# Nanobody design against phosphoribosylglycinamide formyltransferase

A phenylalanine on a surface helix marked this site on a Bacteroidota phosphoribosylglycinamide formyltransferase, an enzyme of purine synthesis. Nothing was tested in the laboratory: all structures and effects on binding were computed.

Target sequence: MKNLVLFASGSGSNAEKIIEHFKGSDQVRITHIYCNNPSAGIIQRAERLGVPCRVFDRESYKNGTVLKEVQSLRTDWIILAGFLWLIPADFVKAFPQRIVNIHPALLPKFGGKGMYGHFVHEAVVAAGEKESGITIHYVNEHYDEGATIFQSSFPVLPSDTPEDVAKKGQVLEHRDFPKVIESLVLPASS

Starting nanobody: QVQLQESGGGLVQAGGSLRLSCAASGSVGNIMVMGWYRQAPGKQRELVAAIFDDGSTIYANSVKGRFTISRDNAANTVYLQMNSLKPEDTAVYYCNVRLLDSRGELKDYWGQGTQVTVSS

Folding the sequences together gives this model.
């Protein structure tokens, strides 16, 4: 049994898809959702999905309280599903190569400090990019600098708005992120 | 709080030039991205150019080679030099900054907009 914890800052649509993907699994358990925003949509989603949700503040995040809670859950992997805060060095040390993020662009393009949320899609459209996509990667304590695990792409049409690009990307996120997580935490053959 | 003060808009003939500026003041922490958007009547607002704290830039294809974005980090000011202006550049231009505040939250701030009108 592999124990996974999900971190989210927003609506939690990726978290929901991950939870649904592993529903009834005897190999993977989503034990908890951690959220840094008491107004985030993930909180209501978590209640509906029957997964415990811990809303935490900056002090408990930085002083090691959240890390100790995550460790007490016997967590094997931390999955960042729309989580916007930088991961502290003590998390990275405690979960080496066990923290995974999804970014809504084809890294290394459109990554790094300041490149988050809808702005990513605005930049893609403004630059006239012919494709965009998603990148799933390991996490270090720097934004979007960990090693790439998986990428998936889609064409960007001249008529696409940033909203259109976001919707196309979300389709790939929902399709691919749960599958990549499964492959990563459960070896395909043993 | 962050306040943005824009200047430099106006009326210009096609082929002319304008320089927009936008100064950020107040509780400015680390401003990661400064940029310009524009919105023409009946159109969606679009990104024109952005400049990051490391000096890297993004330009909309429609303005490449004609517009130059720059920033003065000491003054928290962004500039847009607009050359070879065309009637299709007519729009309200908005300054935008993206930063981490003192609580570490990602914040966007917008100017009130400045009109640029390019006559043929």
């Amino acid at each position: 049994m592999k124990n996974l914890v999900l971190f989210a800052s927003g609506s939690g649509s990726n978290a929901e898809k991950i939870i649904e993907h592993f529903k009834g699994s005897d190999q993977v358990r989503i034990t908890h959702i951690y959220c840094n925003n008491p107004s985030a949509g993930i909180i209501q989603r978590a209640e509906r999905l029957g997964v415990p949700c811990r809303v935490f503040d900056r002090e408990s995040y930085k002083n090691g309280t959240v890390l100790k809670e995550v460790q007490s859950l016997r967590t094997d992997w931390i999955i960042l599903a729309g989580f916007l805060w930088l991961i502290p060095a003590d998390f990275v040390k405690a979960f080496p190569q066990r923290i995974v993020n999804i970014h809504p662009a084809l890294l290394p393009k459109f990554g790094g400090k300041g490149m988050y949320g809808h702005f990513v899609h605005e930049a893609v459209v403004a630059a006239g990019e012919k494709e965009s996509g998603i990148t799933i990667h390991y996490v270090n304590e720097h934004y979007d600098e960990g090693a790439t695990i998986f990428q998936s792409s889609f064409p960007v049409l001249p008529s696409d708005t940033p909203e259109d690009v976001a919707k196309k990307g979300q389709v790939l996120e929902h399709r691919d992120f749960p599958k990549v997580i499964e492959s990563l935490v459960l070896p395909a053959s043993s | 709080q962050v306040q943005l003060q824009e200047s430099g808009g106006g009326l210009v003939q096609a082929g002319g030039s304008l320089r927009l500026s936008c100064a950020a003041s107040g509780s400015v922490g680390n401003i990661m991205v400064m940029g310009w958007y524009r919105q023409a009547p009946g159109k969606q607002r679009e990104l024109v150019a952005a400049i990051f704290d490391d000096g890297s830039t993004i330009y909309a294809n429609s303005v490449k080679g004609r517009f130059t974005i720059s920033r003065d980090n000491a003054a928290n000011t962004v500039y847009l030099q607009m050359n070879s202006l065309k009637p299709e550049d007519t729009a309200v231009y908005y300054c935008n900054v993206r930063l981490l505040d003192s609580r570490g939250e990602l914040k966007d701030y917008w100017g009130q907009g400045t009109q640029v009108t390019v006559s043929s």

Numbering is sequential along each chain, with no antibody scheme applied. The phenylalanine, target F119, lay against binder V33, L47, A50, F52 and R98. Each variant carried binder mutations made on the parent sequence, the best design up to that point.

## 1. A50K, D53E, G104N and L106W

In CDR2, A50 rested on target F119 and D53 formed a salt bridge with K113. In CDR3, G104 grazed target W85, and L106 lay against L84 and Y116. The variant was predicted to impair binding severely and was dropped. No reliable binding mode emerged; lysine may have been too long and charged for the space beside F119.

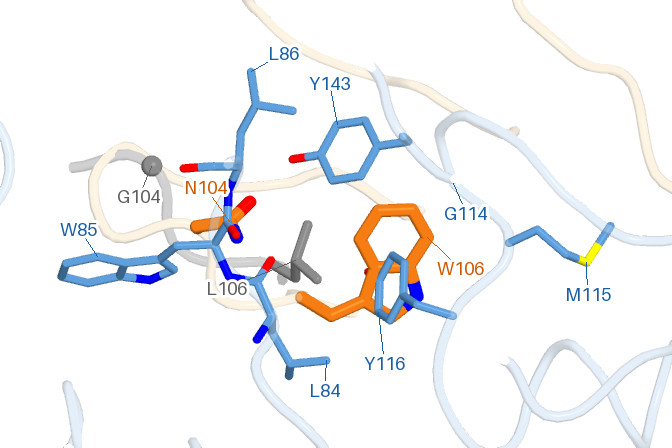
L106W and G104N on the parent's pose near target L84, W85 and Y116, with old side chains gray, new ones orange and target residues blue. Each close-up shows one of several predicted models, with close polar atoms joined by dashes; some don't hold up in repeat predictions, and the text doesn't count them.

## 2. I58T and K107D

I58 in CDR2 brushed target M115 and A123, while K107 in CDR3 had no lasting partner. Together the mutations were predicted to destabilize the complex greatly. The nanobody could no longer be placed with confidence, which such sparse contacts did not explain.

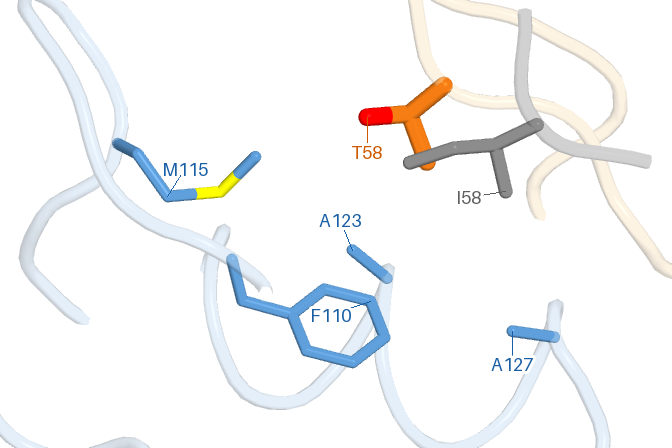
I58T beside target M115, A123 and A127.

## 3. Y59Q and L106Q

Y59 in CDR2 skimmed target A126 and A127, and L106 leaned on target L84 and Y116. This pair was predicted to improve binding and became the parent sequence. Both glutamines kept the old partners, leaving the gain without an evident structural cause.

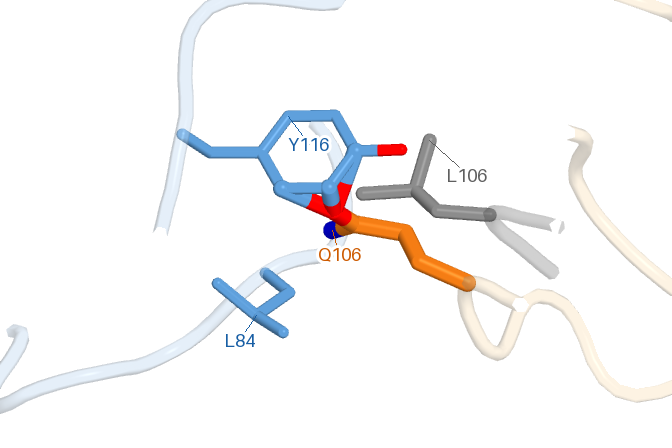
L106Q with target L84 and Y116.

## 4. M32L and Q59Y

M32 in CDR1 stretched across target K113, G114 and Y116; Q59 lightly met target A126 and A127. The mutations were predicted to impair binding and were not kept. L32 retained only G114, suggesting that branched leucine lacked methionine's reach here, although the reversion at 59 may also have contributed.

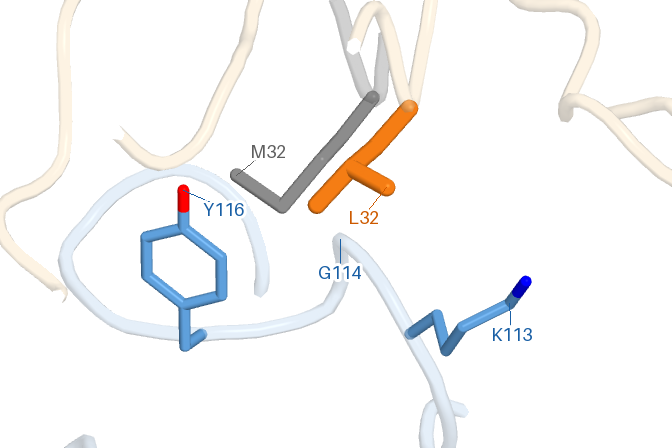
M32L with target K113, G114 and Y116.

## 5. D53S, R98Y, R103W and Q106R

D53 paired with target K113, while R98 in CDR3 hydrogen-bonded to the backbone of target Y116 and lay against Y116 and F119. R103 grazed target R58 and W85, and Q106 contacted L84 and Y116. Binding was predicted to be badly impaired. No dependable pose remained, possibly because two polar links were removed at once.

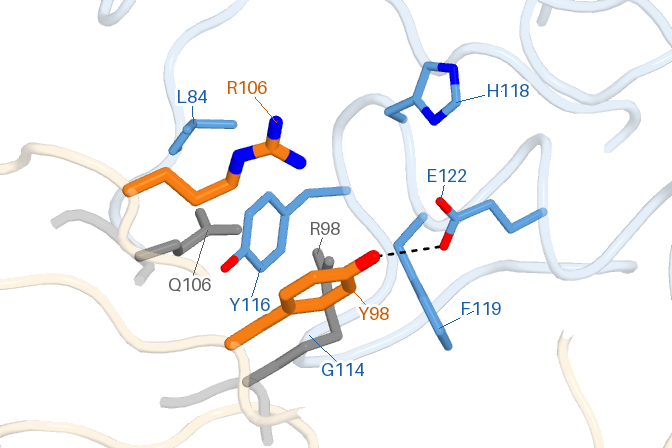
R98Y and Q106R among target L84, Y116 and F119.

## 6. F52Y and D53P

F52 in CDR2 sat against target M115 and F119, next to the salt bridge from D53 to target K113. The variant was predicted to destabilize the complex severely, and its placement was uncertain. Proline removed the charge and may have distorted the loop, but its effect could not be separated from that of the tyrosine hydroxyl.

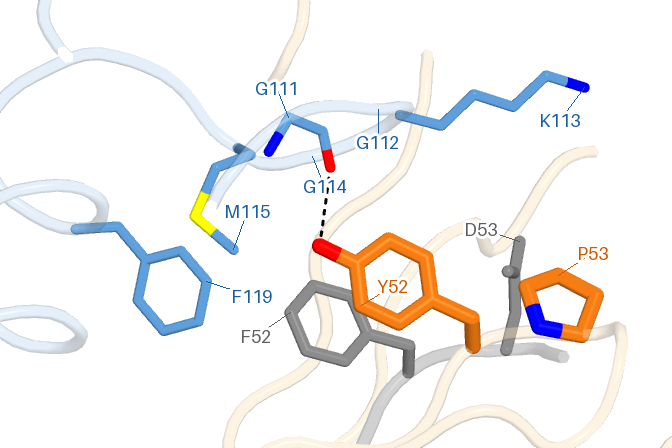
F52Y and D53P near target K113, M115 and F119.

## 7. V33I, R98Q, S102D and R103F

V33 in CDR1 contacted target G114 and F119, and R98 held target Y116 and F119. S102 had no regular partner, and R103 only brushed target R58 and W85. The combination was predicted to improve binding, and all four mutations were carried forward.

F103 nestled against target R58, Y61, K62 and W85 and made a main-chain hydrogen bond with L86. Binder D101 and E105 gained salt bridges to R58. Removing positive charge and adding a ring plausibly suited this basic, aromatic patch. I33 kept valine's partners, Q98 lost the bond to Y116, and D102 just reached target L86.

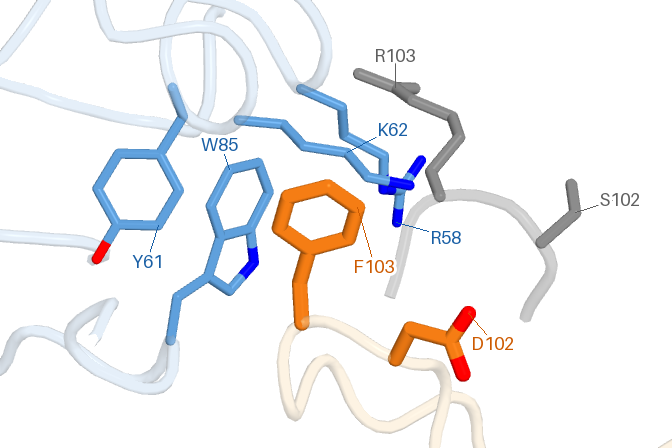
R103F and S102D near target R58, Y61, K62 and W85, with the old binder laid onto the new pose.

## 8. D102F and G104S

D102 grazed target L86, and the backbone of G104 hydrogen-bonded to target Y116. These mutations were predicted to impair binding sharply. F102 only skimmed target W85, S104 had no steady partner, and binder F103 and E105 lost their hydrogen bonds to L86 and W85. The loop's fit may have depended on aspartate, glycine or both.

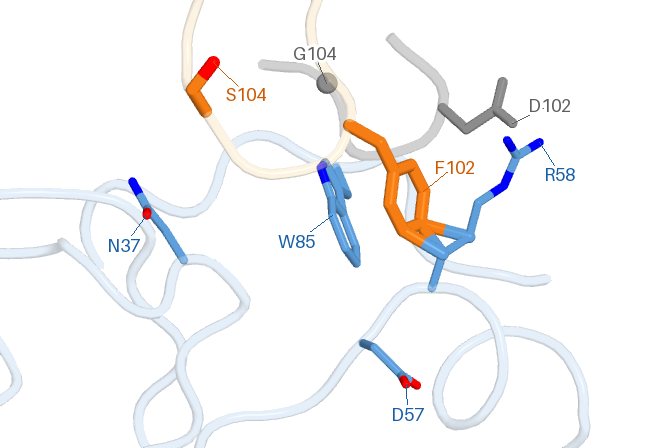
D102F and G104S near target R58 and W85, with the old binder laid onto the new pose.

## 9. M32L and F52W

M32 now lay against target K113 and G114, and F52 against target F119. Predicted to stabilize the complex, this variant became the parent sequence. W52 covered target M115 and F119 and hydrogen-bonded to the K113 backbone, as an indole can and a phenyl ring cannot. Binder L47 regained F119. These gains probably outweighed the loss of the D53 salt bridge and the reduced reach of L32, which retained only K113.

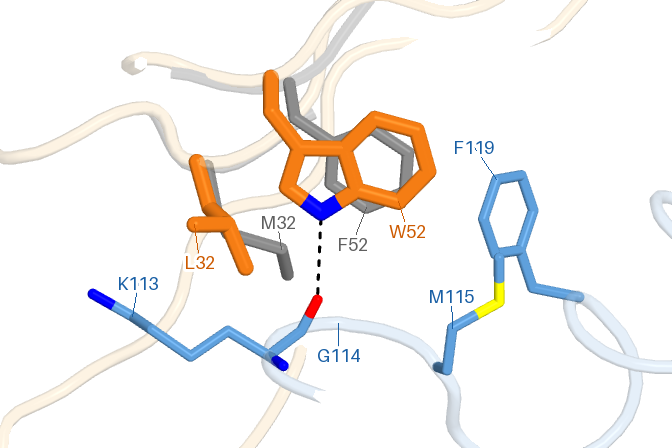
F52W and M32L with target K113, M115 and F119.

## 10. Q59Y and L100V

Q59 skimmed target A126 and A127, while L100 in CDR3 brushed target K113, Y116 and Y143. Predicted binding was essentially unchanged, so the parent sequence stayed. Y59 kept the same light contacts and V100 grazed only Y143, consistent with both positions being peripheral.

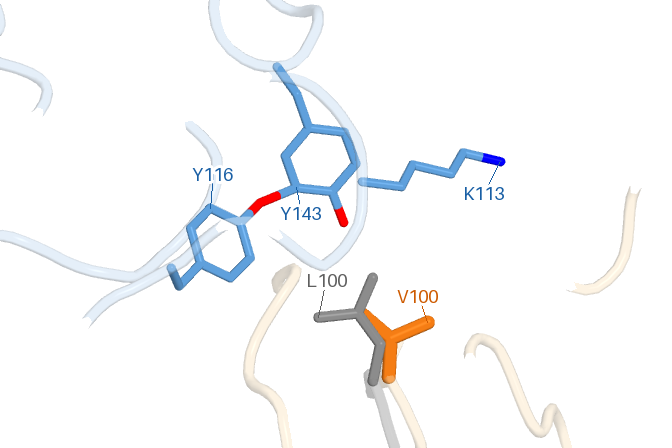
L100V near target K113, Y116 and Y143.

## 11. I33H, D102Y, E105D and Q106L

I33 rested on target G114 and F119, and D102 grazed L86. E105 bonded to target R58 and W85, and Q106 leaned on Y116. The complex was predicted to be greatly destabilized. In a shifted pose, H33 kept its partners, D105 bonded to target N37, and Y102 lay against R58, which binder D101 and F103 lost. Disruption around R58 was a likely cause.

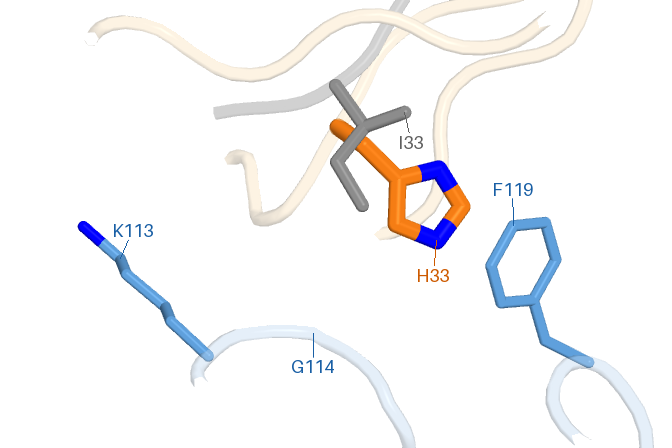
I33H beside target K113, G114 and F119.

## 12. I58V and D102K

I58 sat against target A123, and D102 lightly touched target L86. The pair was predicted to impair binding heavily, leaving no trustworthy pose. Reversing a charge in the loop facing target R58 and K62 may have caused repulsion, though the shorter side chain at 58 could also have mattered.

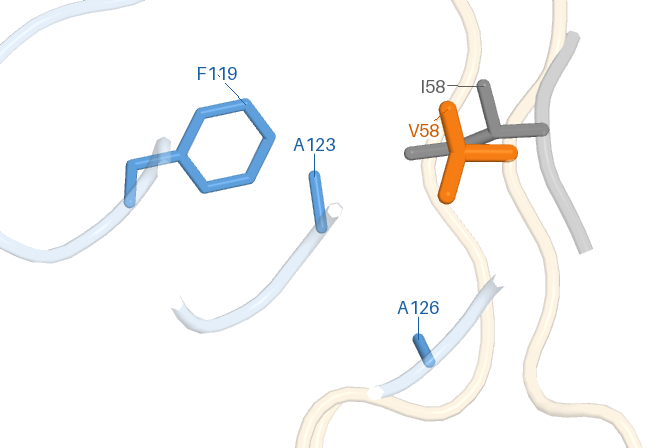
I58V with target F119, A123 and A126.

## 13. D101N and G104E

D101 formed a salt bridge with target R58, while G104 brushed target L84, L86 and Y116. The variant was predicted to destabilize the complex. E104 settled against L84, but neutral N101 lost the salt bridge and binder F103 lost its hold on R58, Y61 and K62. An acid at 104 apparently could not replace the one at 101.

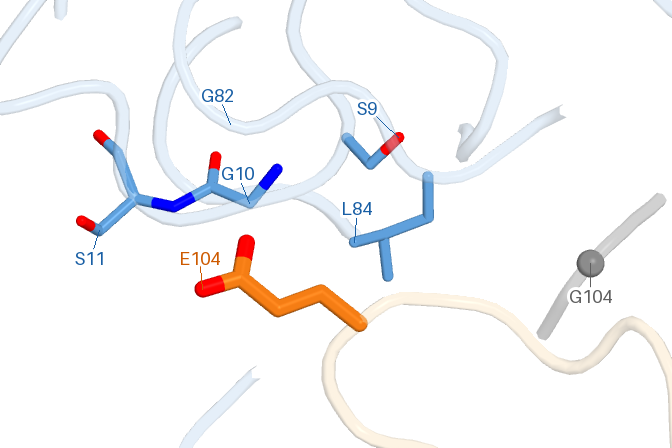
G104E near target G82 and L84, with the old binder laid onto the new pose.

## 14. A50V and G104A

A50 now only grazed target F119, and G104 skimmed target L84, L86 and Y116. Enlarging both was predicted to impair binding. A104 contacted target Y143 and made a backbone hydrogen bond to Y116, while V50 pressed on F119 and binder L47 lost that ring. Crowding was possible, but the contacts gave no clear explanation.

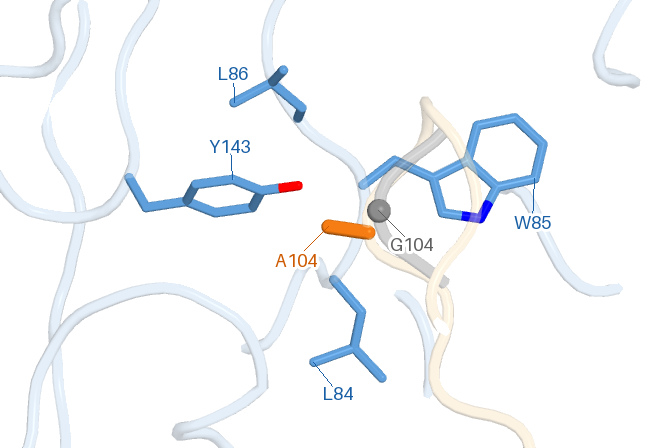
G104A among target L84, W85, L86 and Y143.

## 15. E105P and Q106L

E105 made a salt bridge with target R58 and a hydrogen bond to W85; Q106 lay against target Y116. The mutations were predicted to destabilize the complex. P105 took up the Y116 contact and L106 merely brushed R58. Losing glutamate's polar links, which proline cannot supply, was the probable cost.

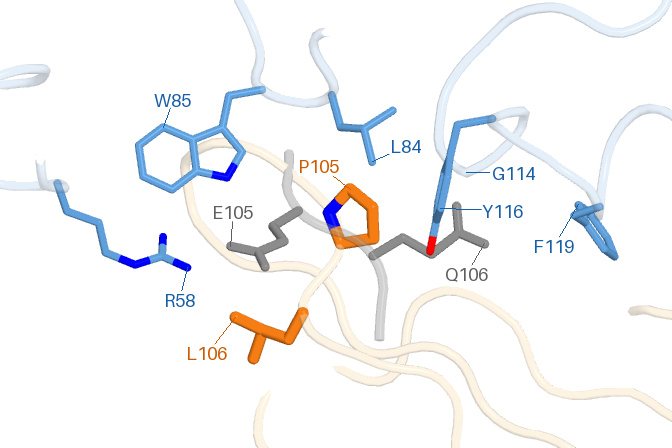
E105P and Q106L near target R58, W85 and Y116.

## 16. I33L and F103N

I33 contacted target G114 and F119, while F103 lay against target R58, Y61, K62 and W85 and bonded to the L86 backbone. Binding was predicted to be severely impaired. L33 retained only F119, and N103 kept just a glancing contact with W85. A small polar side chain seemed unable to hold this patch, and the return of binder D53's salt bridge did not compensate.

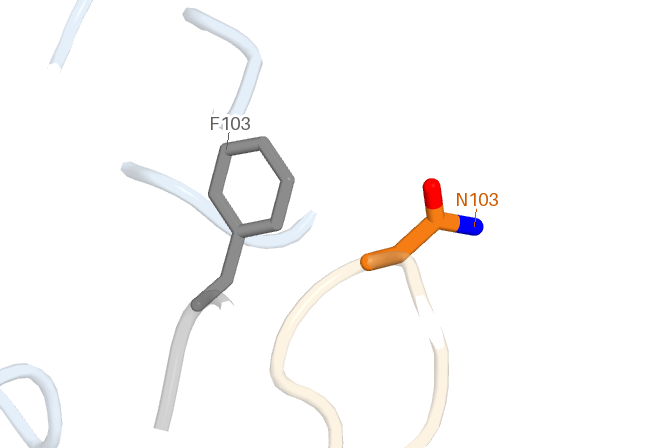
F103N, with the old binder laid onto the new pose.

## 17. L32F and G104L

L32 rested on target K113, and G104 grazed target L84, L86 and Y116. These mutations were predicted to destabilize the complex greatly. F32 added target G114 and L104 pressed on L86 and Y143, so lost contacts did not account for the result. Strain from replacing glycine was one possibility.

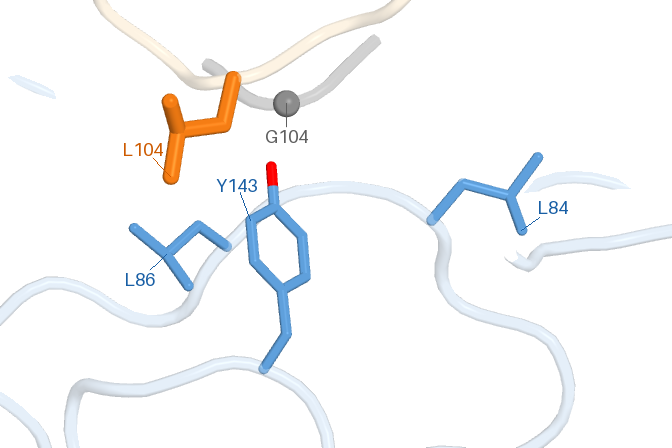
G104L with target L84, L86 and Y143.

## 18. W52S and F103V

W52 bonded to the target K113 backbone and covered M115 and F119; F103 engaged target R58, Y61, K62, W85 and L86. The smaller residues were predicted to impair binding. S52 had no lasting contact, whereas V103 kept all of phenylalanine's partners and binder D102 gained a salt bridge with K62. Losing tryptophan was therefore the likelier cause.

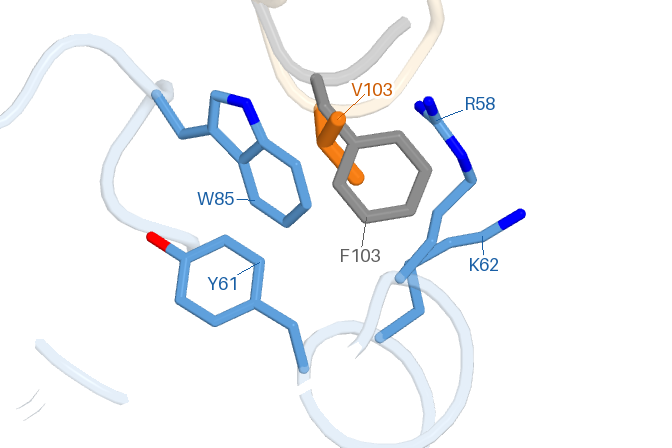
F103V with target R58, Y61, K62 and W85.

## The best design

Variant 9 was the best overall and was predicted to improve binding greatly over the start. It carried M32L, V33I, F52W, Y59Q, R98Q, S102D, R103F and L106Q.

Final sequence: QVQLQESGGGLVQAGGSLRLSCAASGSVGNILIMGWYRQAPGKQRELVAAIWDDGSTIQANSVKGRFTISRDNAANTVYLQMNSLKPEDTAVYYCNVQLLDDFGEQKDYWGQGTQVTVSS

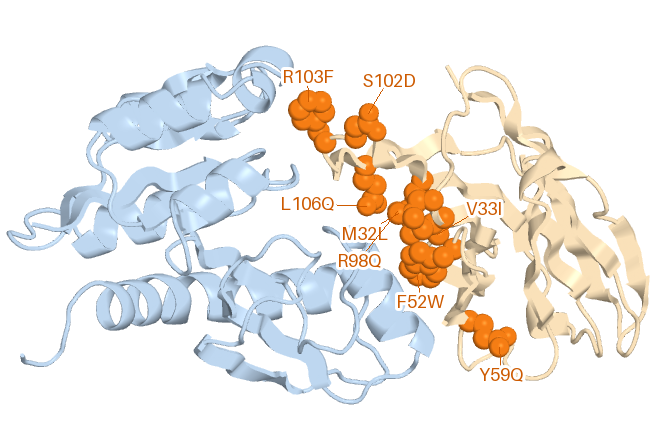
The final complex, with the target pale blue, the binder pale orange and side chains changed from the start as orange spheres.

## What this target wants from a binder

The predictions favored holding two patches, although no mutation was tried alone. Around target F119, they favored hydrophobic side chains at binder 33 and 47, with a tryptophan at 52 that could also bond to the K113 backbone. Framework Y37 and N61, never varied, added hydrogen bonds to target E122, A126 and A127.

Around target R58 and W85, they favored a hydrophobic residue at binder 103, with phenylalanine in the best design, flanked by acidic D101 and E105. D102 and G104 also appeared worth keeping despite their light contacts, since every variant replacing either fared worse. Glutamine served at binder 106, against target Y116.

The predictions argued against larger residues at binder 50, smaller ones at 52 or 58, a small polar residue at 103, and positive charge at the CDR3 tip. Extra contacts alone did not ensure better predicted binding.